# Reading a Binder Against an ArsR/SmtB Repressor, Edit by Edit

The target is a metalloregulator of the ArsR/SmtB transcription factor family, from Thermosulfurimonas. Such proteins typically sit on DNA and let go when they sense metal.

Target sequence: MKRLTRRFKALGDGTRLSLLVLLSERPCCVCELAAALNLSQPTVTRHLQKLSDAGFVSAERHGFFQIYRLAPEDEEARRLLALTFEALKDDPAAEALREKLRRLEVGPPFLRKEVCGPCTGPEEKTLAEKEG

The binder is a minibinder of 82 residues, and this is the first incumbent: QEEDDYYRNYYRQFRYFYSFINPQIDHRRFMIDASRGSGDSDYYRRKLRYWEEVREEFLEEFEERGDGFDVEAFWRDFRRRR

Which part of the target is in play? Its helices offer L23, S24, E25, R78, L81, A82, F85, K89, R102, F110 and L111. Its strands offer E60, R61, H62 and L70, and its loops offer R26, P27, G63, P72, E105, V106, G107 and P108. So the surface mixes greasy patches, prolines and charges of both signs.

Structures and outcomes here are computed, not measured: a model predicts each complex, and each effect is the difference between interface scores. The starting design has no reliably predicted placement on the target, so its contacts cannot yet be read. Each mutant is compared with the incumbent, and replaces it only if it does better.

## E72D

What happens if E72, on the binder's third helix, becomes aspartate? The charge stays and the side chain shortens. The old residue's contacts are unresolved.

Result: the mutant is inferior by the score, and E72 stays. D72 has no dependable contacts either. Lost reach is a possible reason, but the model does not show it.

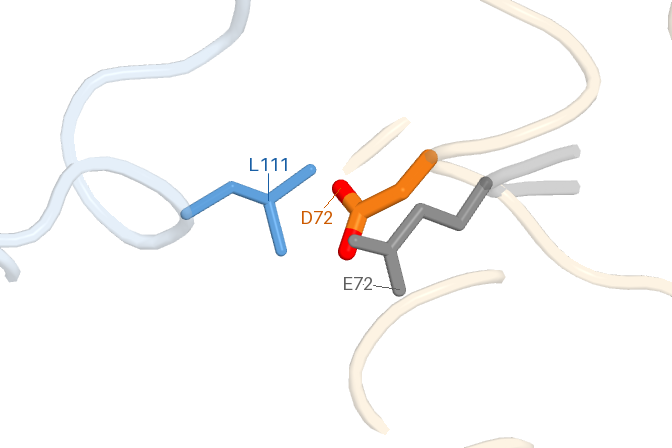
Close-up of E72D, with the old side chain in gray, the new one in orange and the target's L111 in blue. Throughout, dashed lines are the polar contacts of just the one model drawn; the text goes by what most predictions agree on, which may be fewer bonds.

## Q13V and F20H

Both edits fall on the binder's first helix. Q13 trades a polar side chain for a small greasy one, and F20 trades a greasy ring for a more polar one. Neither old residue has a contact we can trust. Does the pair help?

Result: together they are predicted to destabilize the complex, so the incumbent stands. The new contacts are equally unclear, and the two effects cannot be separated.

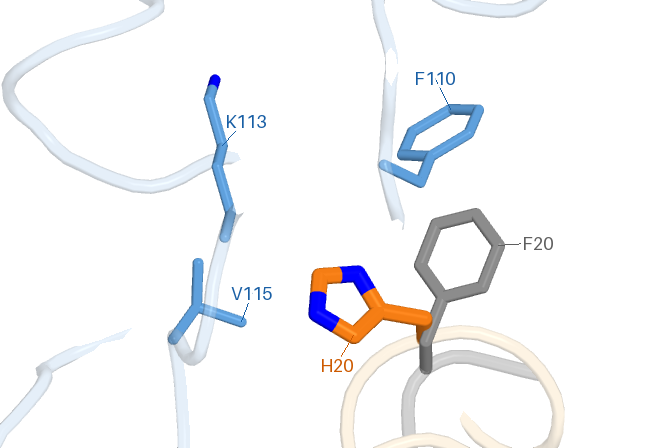
Close-up of F20H, with the target's F110, K113 and V115.

## Q13F and Q24N

Now Q13 receives a large aromatic ring, while Q24, further along the same helix, keeps its amide on a shorter chain. The old contacts remain unresolved. Is the exchange worthwhile?

Result: by the score this mutant is inferior, and neither edit is kept. No reliable contacts appear to explain it, or to say which edit matters more.

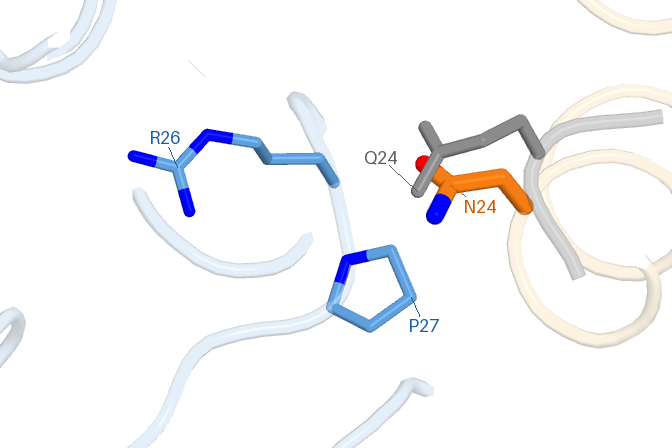
Close-up of Q24N, with the target's R26 and P27.

## M31F

M31 lies near the end of the first helix, its partners still undefined. Can a rigid aromatic ring replace its flexible side chain?

Result: the edit is predicted to destabilize the complex, and M31 remains. The ring may fit less easily than the flexible chain, though the uncertain placement cannot confirm this.

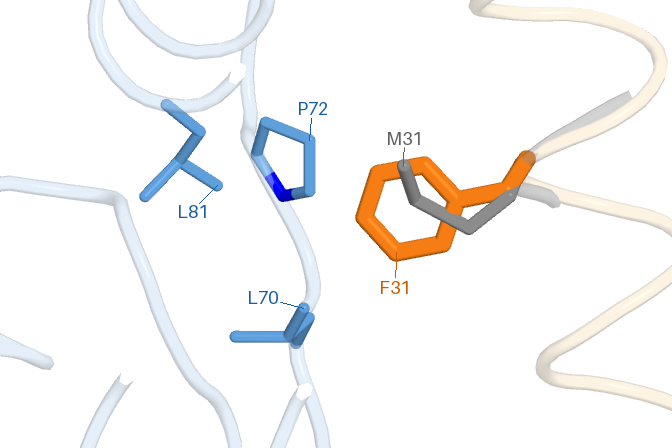
Close-up of M31F, with the target's L70, P72 and L81.

## Y16H

Y16 is a large aromatic residue in the middle of the first helix, with contacts not yet established. Would the smaller, more polar ring of histidine serve as well?

Result: it is inferior by the score, and the tyrosine stays. A likely cause is the loss of aromatic bulk, but H16 has no trustworthy contacts to test that against.

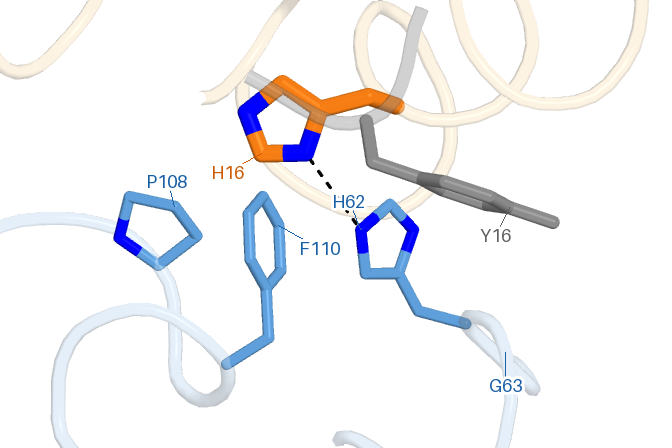
Close-up of Y16H, with the target's H62, G63, P108 and F110.

## E2D and F30Y

These are two conservative edits on the first helix: E2 keeps its charge but shortens, and F30 gains a hydroxyl. Neither old residue has a settled partner. Do such small changes register?

Result: the score hardly moves, and the incumbent is retained. Both new residues are as poorly placed as the old. The pair is neutral, which does not prove that each edit is.

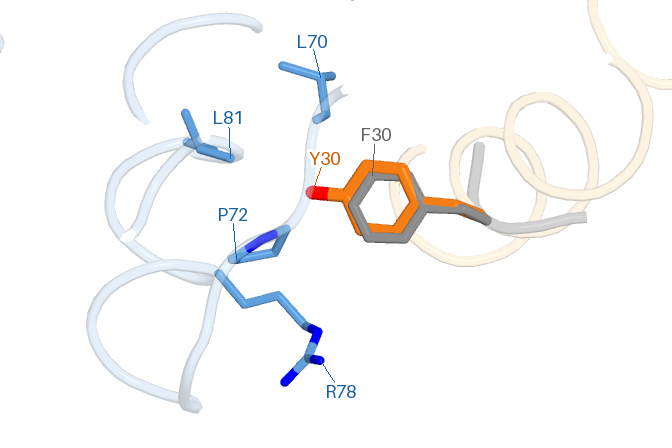
Close-up of F30Y, with the target's L70, P72, R78 and L81.

## Q24M

Here Q24 changes alone, from a polar amide to a greasy chain of similar length. Its contacts are still undefined. Does this position welcome grease?

Result: the mutant is predicted to destabilize the complex, so Q24 is kept. Losing the polar group may be what hurts, although no dependable contact shows it.

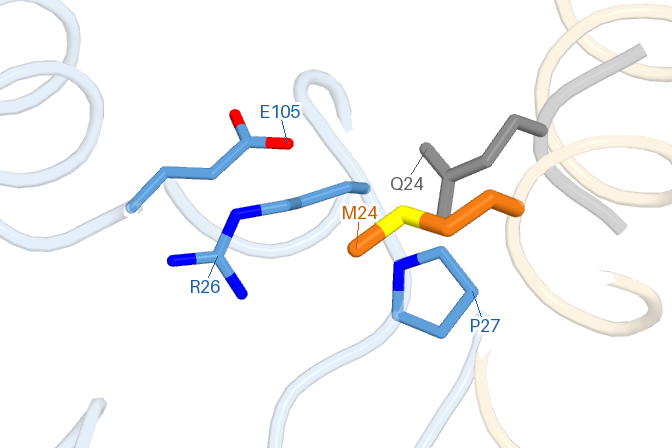
Close-up of Q24M, with the target's R26, P27 and E105.

## F20S

What does F20 contribute? This edit removes its ring and leaves a tiny polar side chain. The old contacts are unresolved.

Result: inferior by the score, and F20 stays. The loss of a large greasy surface is a reasonable suspect, but the contacts remain too uncertain to settle it.

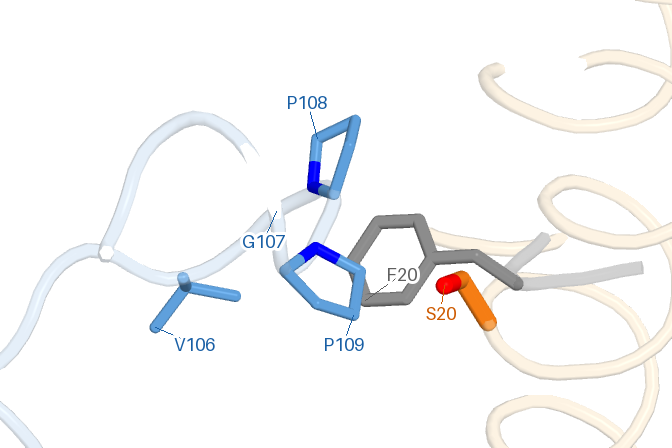
Close-up of F20S, with the target's V106, G107, P108 and P109.

## S19Q and F20W

Two neighbors on the first helix both grow. S19 gains a longer, amide-tipped side chain, and F20 becomes the larger aromatic tryptophan. Neither starts with a readable contact. What does the added size bring?

Result: the mutant is predicted to stabilize the complex and becomes the incumbent. Contacts can now be read: Q19 hydrogen-bonds to the target's E60 and rests against H62, while W20 covers V106, G107 and P108. Polar reach and aromatic surface plausibly both help, but the pair does not divide the credit.

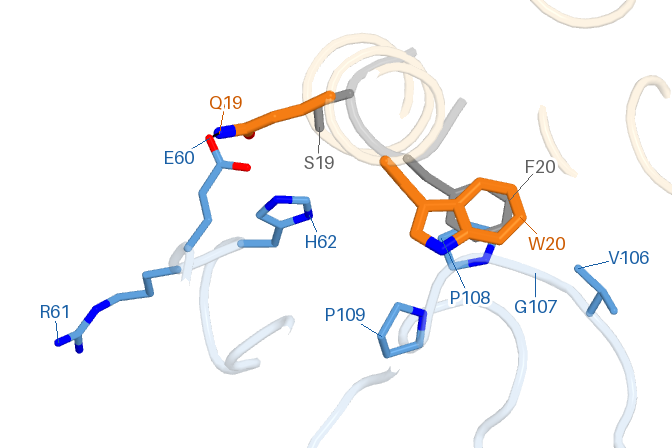
Close-up of F20W and S19Q, with the target's E60, R61, H62, V106, G107, P108 and P109.

## F17P and D26R

In the incumbent, F17 sits against the target's P108, and D26 forms a salt bridge with R69. The mutant puts a proline at 17 and reverses the charge at 26. Can the first helix absorb both?

Result: it is inferior by a wide margin, and both edits are dropped. No reliable contacts survive at either position. Proline tends to disrupt helices, and arginine would repel R69, so either edit could be responsible.

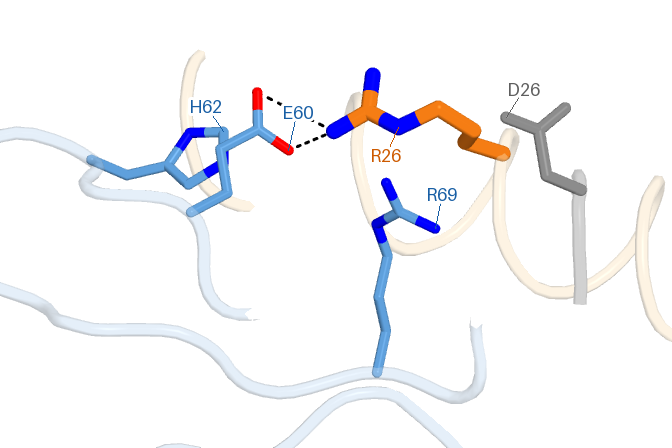
Close-up of D26R, with the target's E60, H62 and R69.

## F17Y

This edit is gentler: F17, still against P108, keeps its ring and gains one hydroxyl. Is that tolerated?

Result: no, the predicted destabilization is large, and F17 stays. Y17 has no dependable contacts. A polar hydroxyl in a greasy spot is a likely cause, though so big an effect from so small an edit is not fully explained.

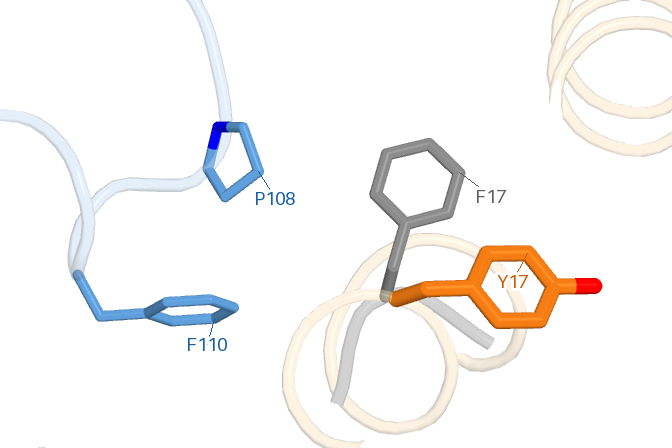
Close-up of F17Y, with the target's P108 and F110.

## Y6V

Near the start of the first helix, Y6 lies against the target's G63 and F64. Valine is greasy too, but much smaller and not aromatic. Is it enough?

Result: the mutant is inferior by the score, and Y6 is retained. The old contacts are no longer reliably seen, which fits a side chain too small to cover the same surface.

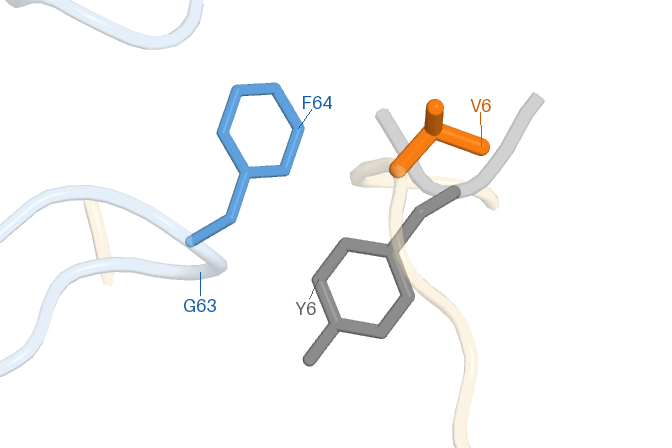
Close-up of Y6V, with the target's G63 and F64.

## Q24E and W75Y

Q24 touches the target's P27. W75, on the third helix, hydrogen-bonds to the backbone of V106 and covers V106, G107 and L111. The mutant gives 24 a negative charge and 75 a smaller aromatic ring. What is the cost?

Result: the complex is predicted to be strongly destabilized, and the incumbent holds. Neither new residue has a clear contact. W75 had more to lose, but the pairing leaves the blame open.

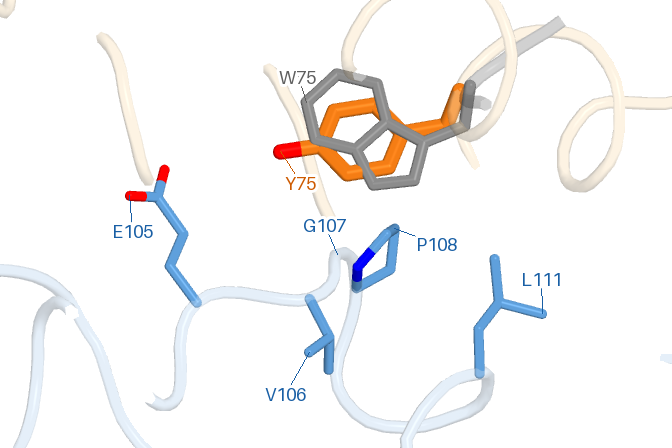
Close-up of W75Y, with the target's E105, V106, G107, P108 and L111.

## P23T

P23, on the first helix, rests on the target's P27. Threonine is of similar size but can hydrogen-bond. Does that matter here?

Result: the mutant is superior by the score and becomes the incumbent. T23 keeps P27, adds H62 and hydrogen-bonds to it. Elsewhere, Q19 gains a hydrogen bond to the backbone of R61, and Y43 now touches E25 and hydrogen-bonds to R102, while Q24 loses P27. The new polar group beside a histidine probably contributes.

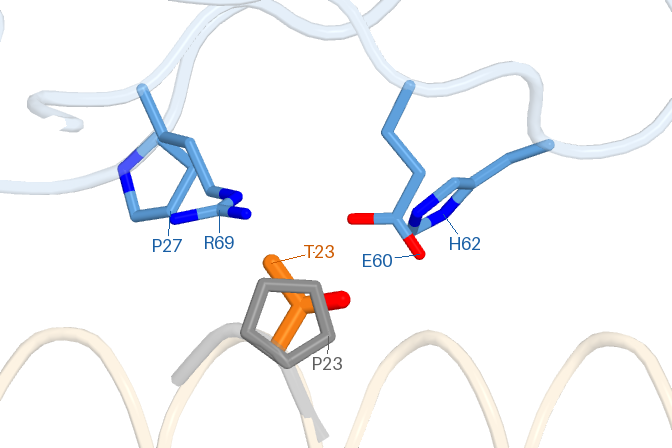
Close-up of P23T, with the target's P27, E60, H62 and R69.

## W20F

Position 20 returns to its original phenylalanine, now in a changed background. W20 covers the target's G107, P108 and P109. Is the smaller ring a step back?

Result: it is predicted to stabilize the complex, and F20 is carried forward. The ring holds the same three residues and also meets V106. A more compact aromatic may simply suit this patch better.

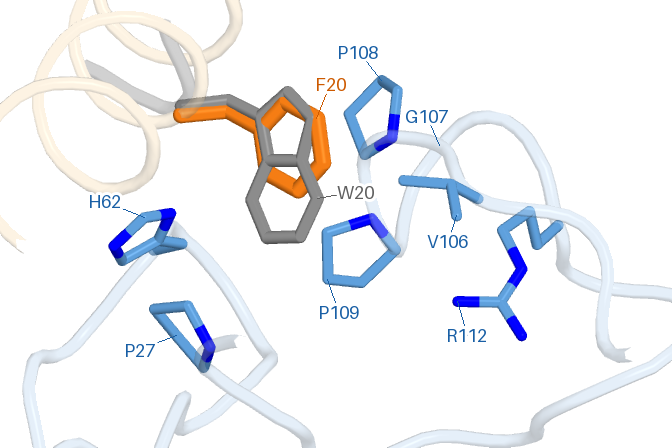
Close-up of W20F, with the target's P27, H62, V106, G107, P108, P109 and R112.

## R28Y and A34L

Two residues late in the first helix have only slight contacts: R28 with the target's E25, R26 and P27, and A34 with A82. One becomes an aromatic with a hydroxyl, the other a larger greasy chain. Do they engage?

Result: the mutant is superior by a wide margin and is the new incumbent. Y28 hydrogen-bonds to the backbone of E25, and L34 spreads over R78, A82 and F85. Two hydrogen bonds to the target's backbone vanish, from H27 to E25 and from Y44 to S24. Greater greasy contact at 34 likely helps, but the edits were not tested apart.

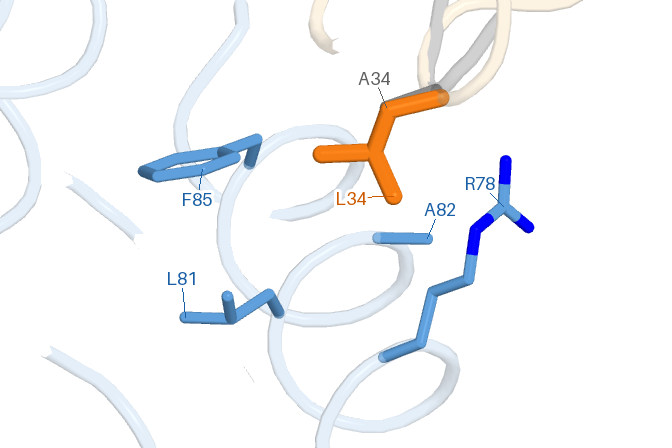
Close-up of A34L, with the target's R78, L81, A82 and F85.

## Q13E

Q13 lies against the target's F110. Glutamate is nearly the same size but negatively charged. Does the charge count?

Result: there is no real change by the score, so Q13 stays. E13 touches F110 just as before, and no charged partner appears, which fits a neutral outcome.

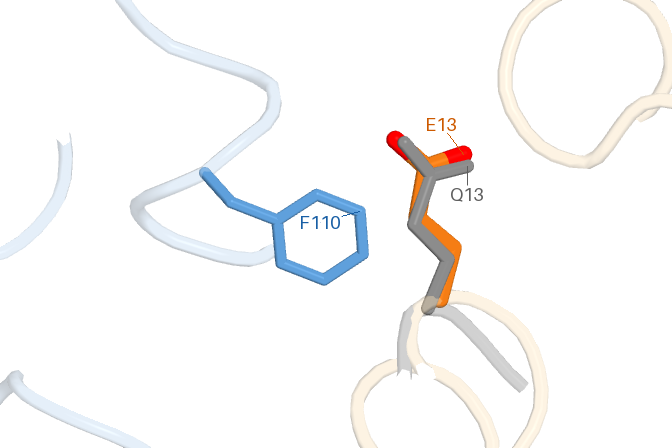
Close-up of Q13E, with the target's F110.

## D40R

D40, on the second helix, only grazes the target's K89. The edit swaps its negative charge for a positive one. Which neighbors will it meet?

Result: the score is essentially level, and D40 is kept. R40 forms a salt bridge with E25 but sits near the like-charged R98 and R102, and T23 loses its hydrogen bond to H62. Gains and losses may cancel.

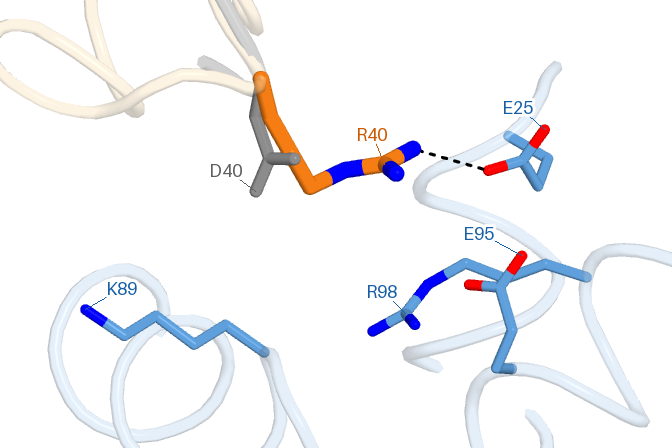
Close-up of D40R, with the target's E25, K89, E95 and R98.

## Y16K and F20M

Y16 covers the target's H62, G63 and F110, and F20 covers V106, G107 and P108. Both rings give way to flexible chains, one of them charged. Can a new charge make up for them?

Result: the mutant is inferior by the score, and both rings stay. K16 gains a salt bridge with E131 but keeps only G63, and M20 keeps only P108. Lost aromatic surface probably outweighs the new charge pair, with the two edits' shares unknown.

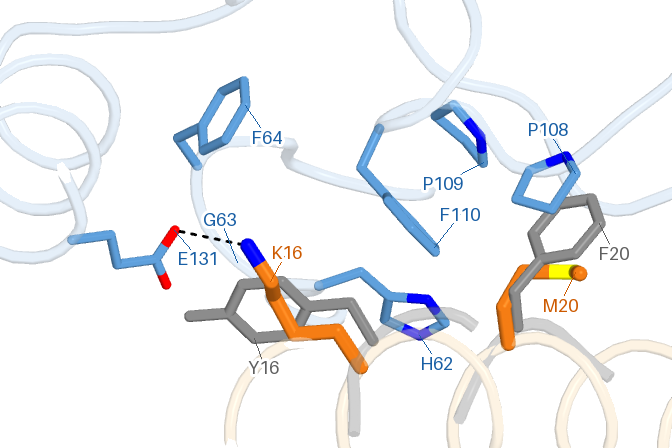
Close-up of Y16K and F20M, with the target's H62, G63, F64, P108, P109, F110 and E131.

## The final design

The last incumbent is the best overall, far superior to the start by the score and with a confidently predicted interface. It differs from the start by S19Q, P23T, R28Y and A34L: QEEDDYYRNYYRQFRYFYQFINTQIDHYRFMIDLSRGSGDSDYYRRKLRYWEEVREEFLEEFEERGDGFDVEAFWRDFRRRR

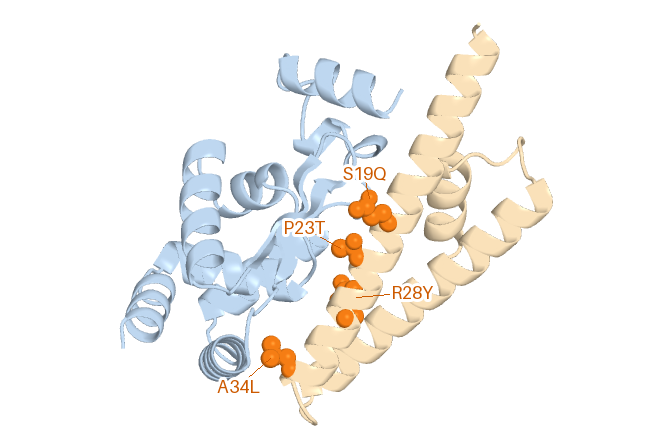
The whole final complex, with the target in pale blue, the binder in pale orange and the side chains that differ from the start as orange spheres.

## What this target wants from a binder

The predictions favor a first helix that carries most of the interface. Its aromatic residues meet the target's loop and the start of the helix after it: F17 on P108 and F110, F20 on V106, G107 and P108, and Y16 on H62, G63 and F110. Keep 17 as phenylalanine, since even a hydroxyl is costly. Keep 20 aromatic: serine fails alone, histidine and methionine fail in pairs, and phenylalanine beats tryptophan. At 16, tyrosine beats histidine, and lysine fails only in company.

Beside that patch, polar side chains suit E60, R61 and H62. T23 is supported by a test of its own, Q19 only as part of a pair. Further along, a greasy side chain at 34 suits R78, A82 and F85, and Y28 reaches the backbone of E25, though these two arrived together. M31, against S24 and F85, is better left alone than made phenylalanine.

On the other helices, W75 holds V106 and L111, Y43 bonds to E25 and R102, and R79 pairs with E105. Of these, only W75 was varied, and never alone.

What should be avoided? The predictions warn against shrinking the aromatics, adding polarity at 17, and replacing Q24 with methionine. A new charge is no sure gain either: at 13 and 40 it changes almost nothing.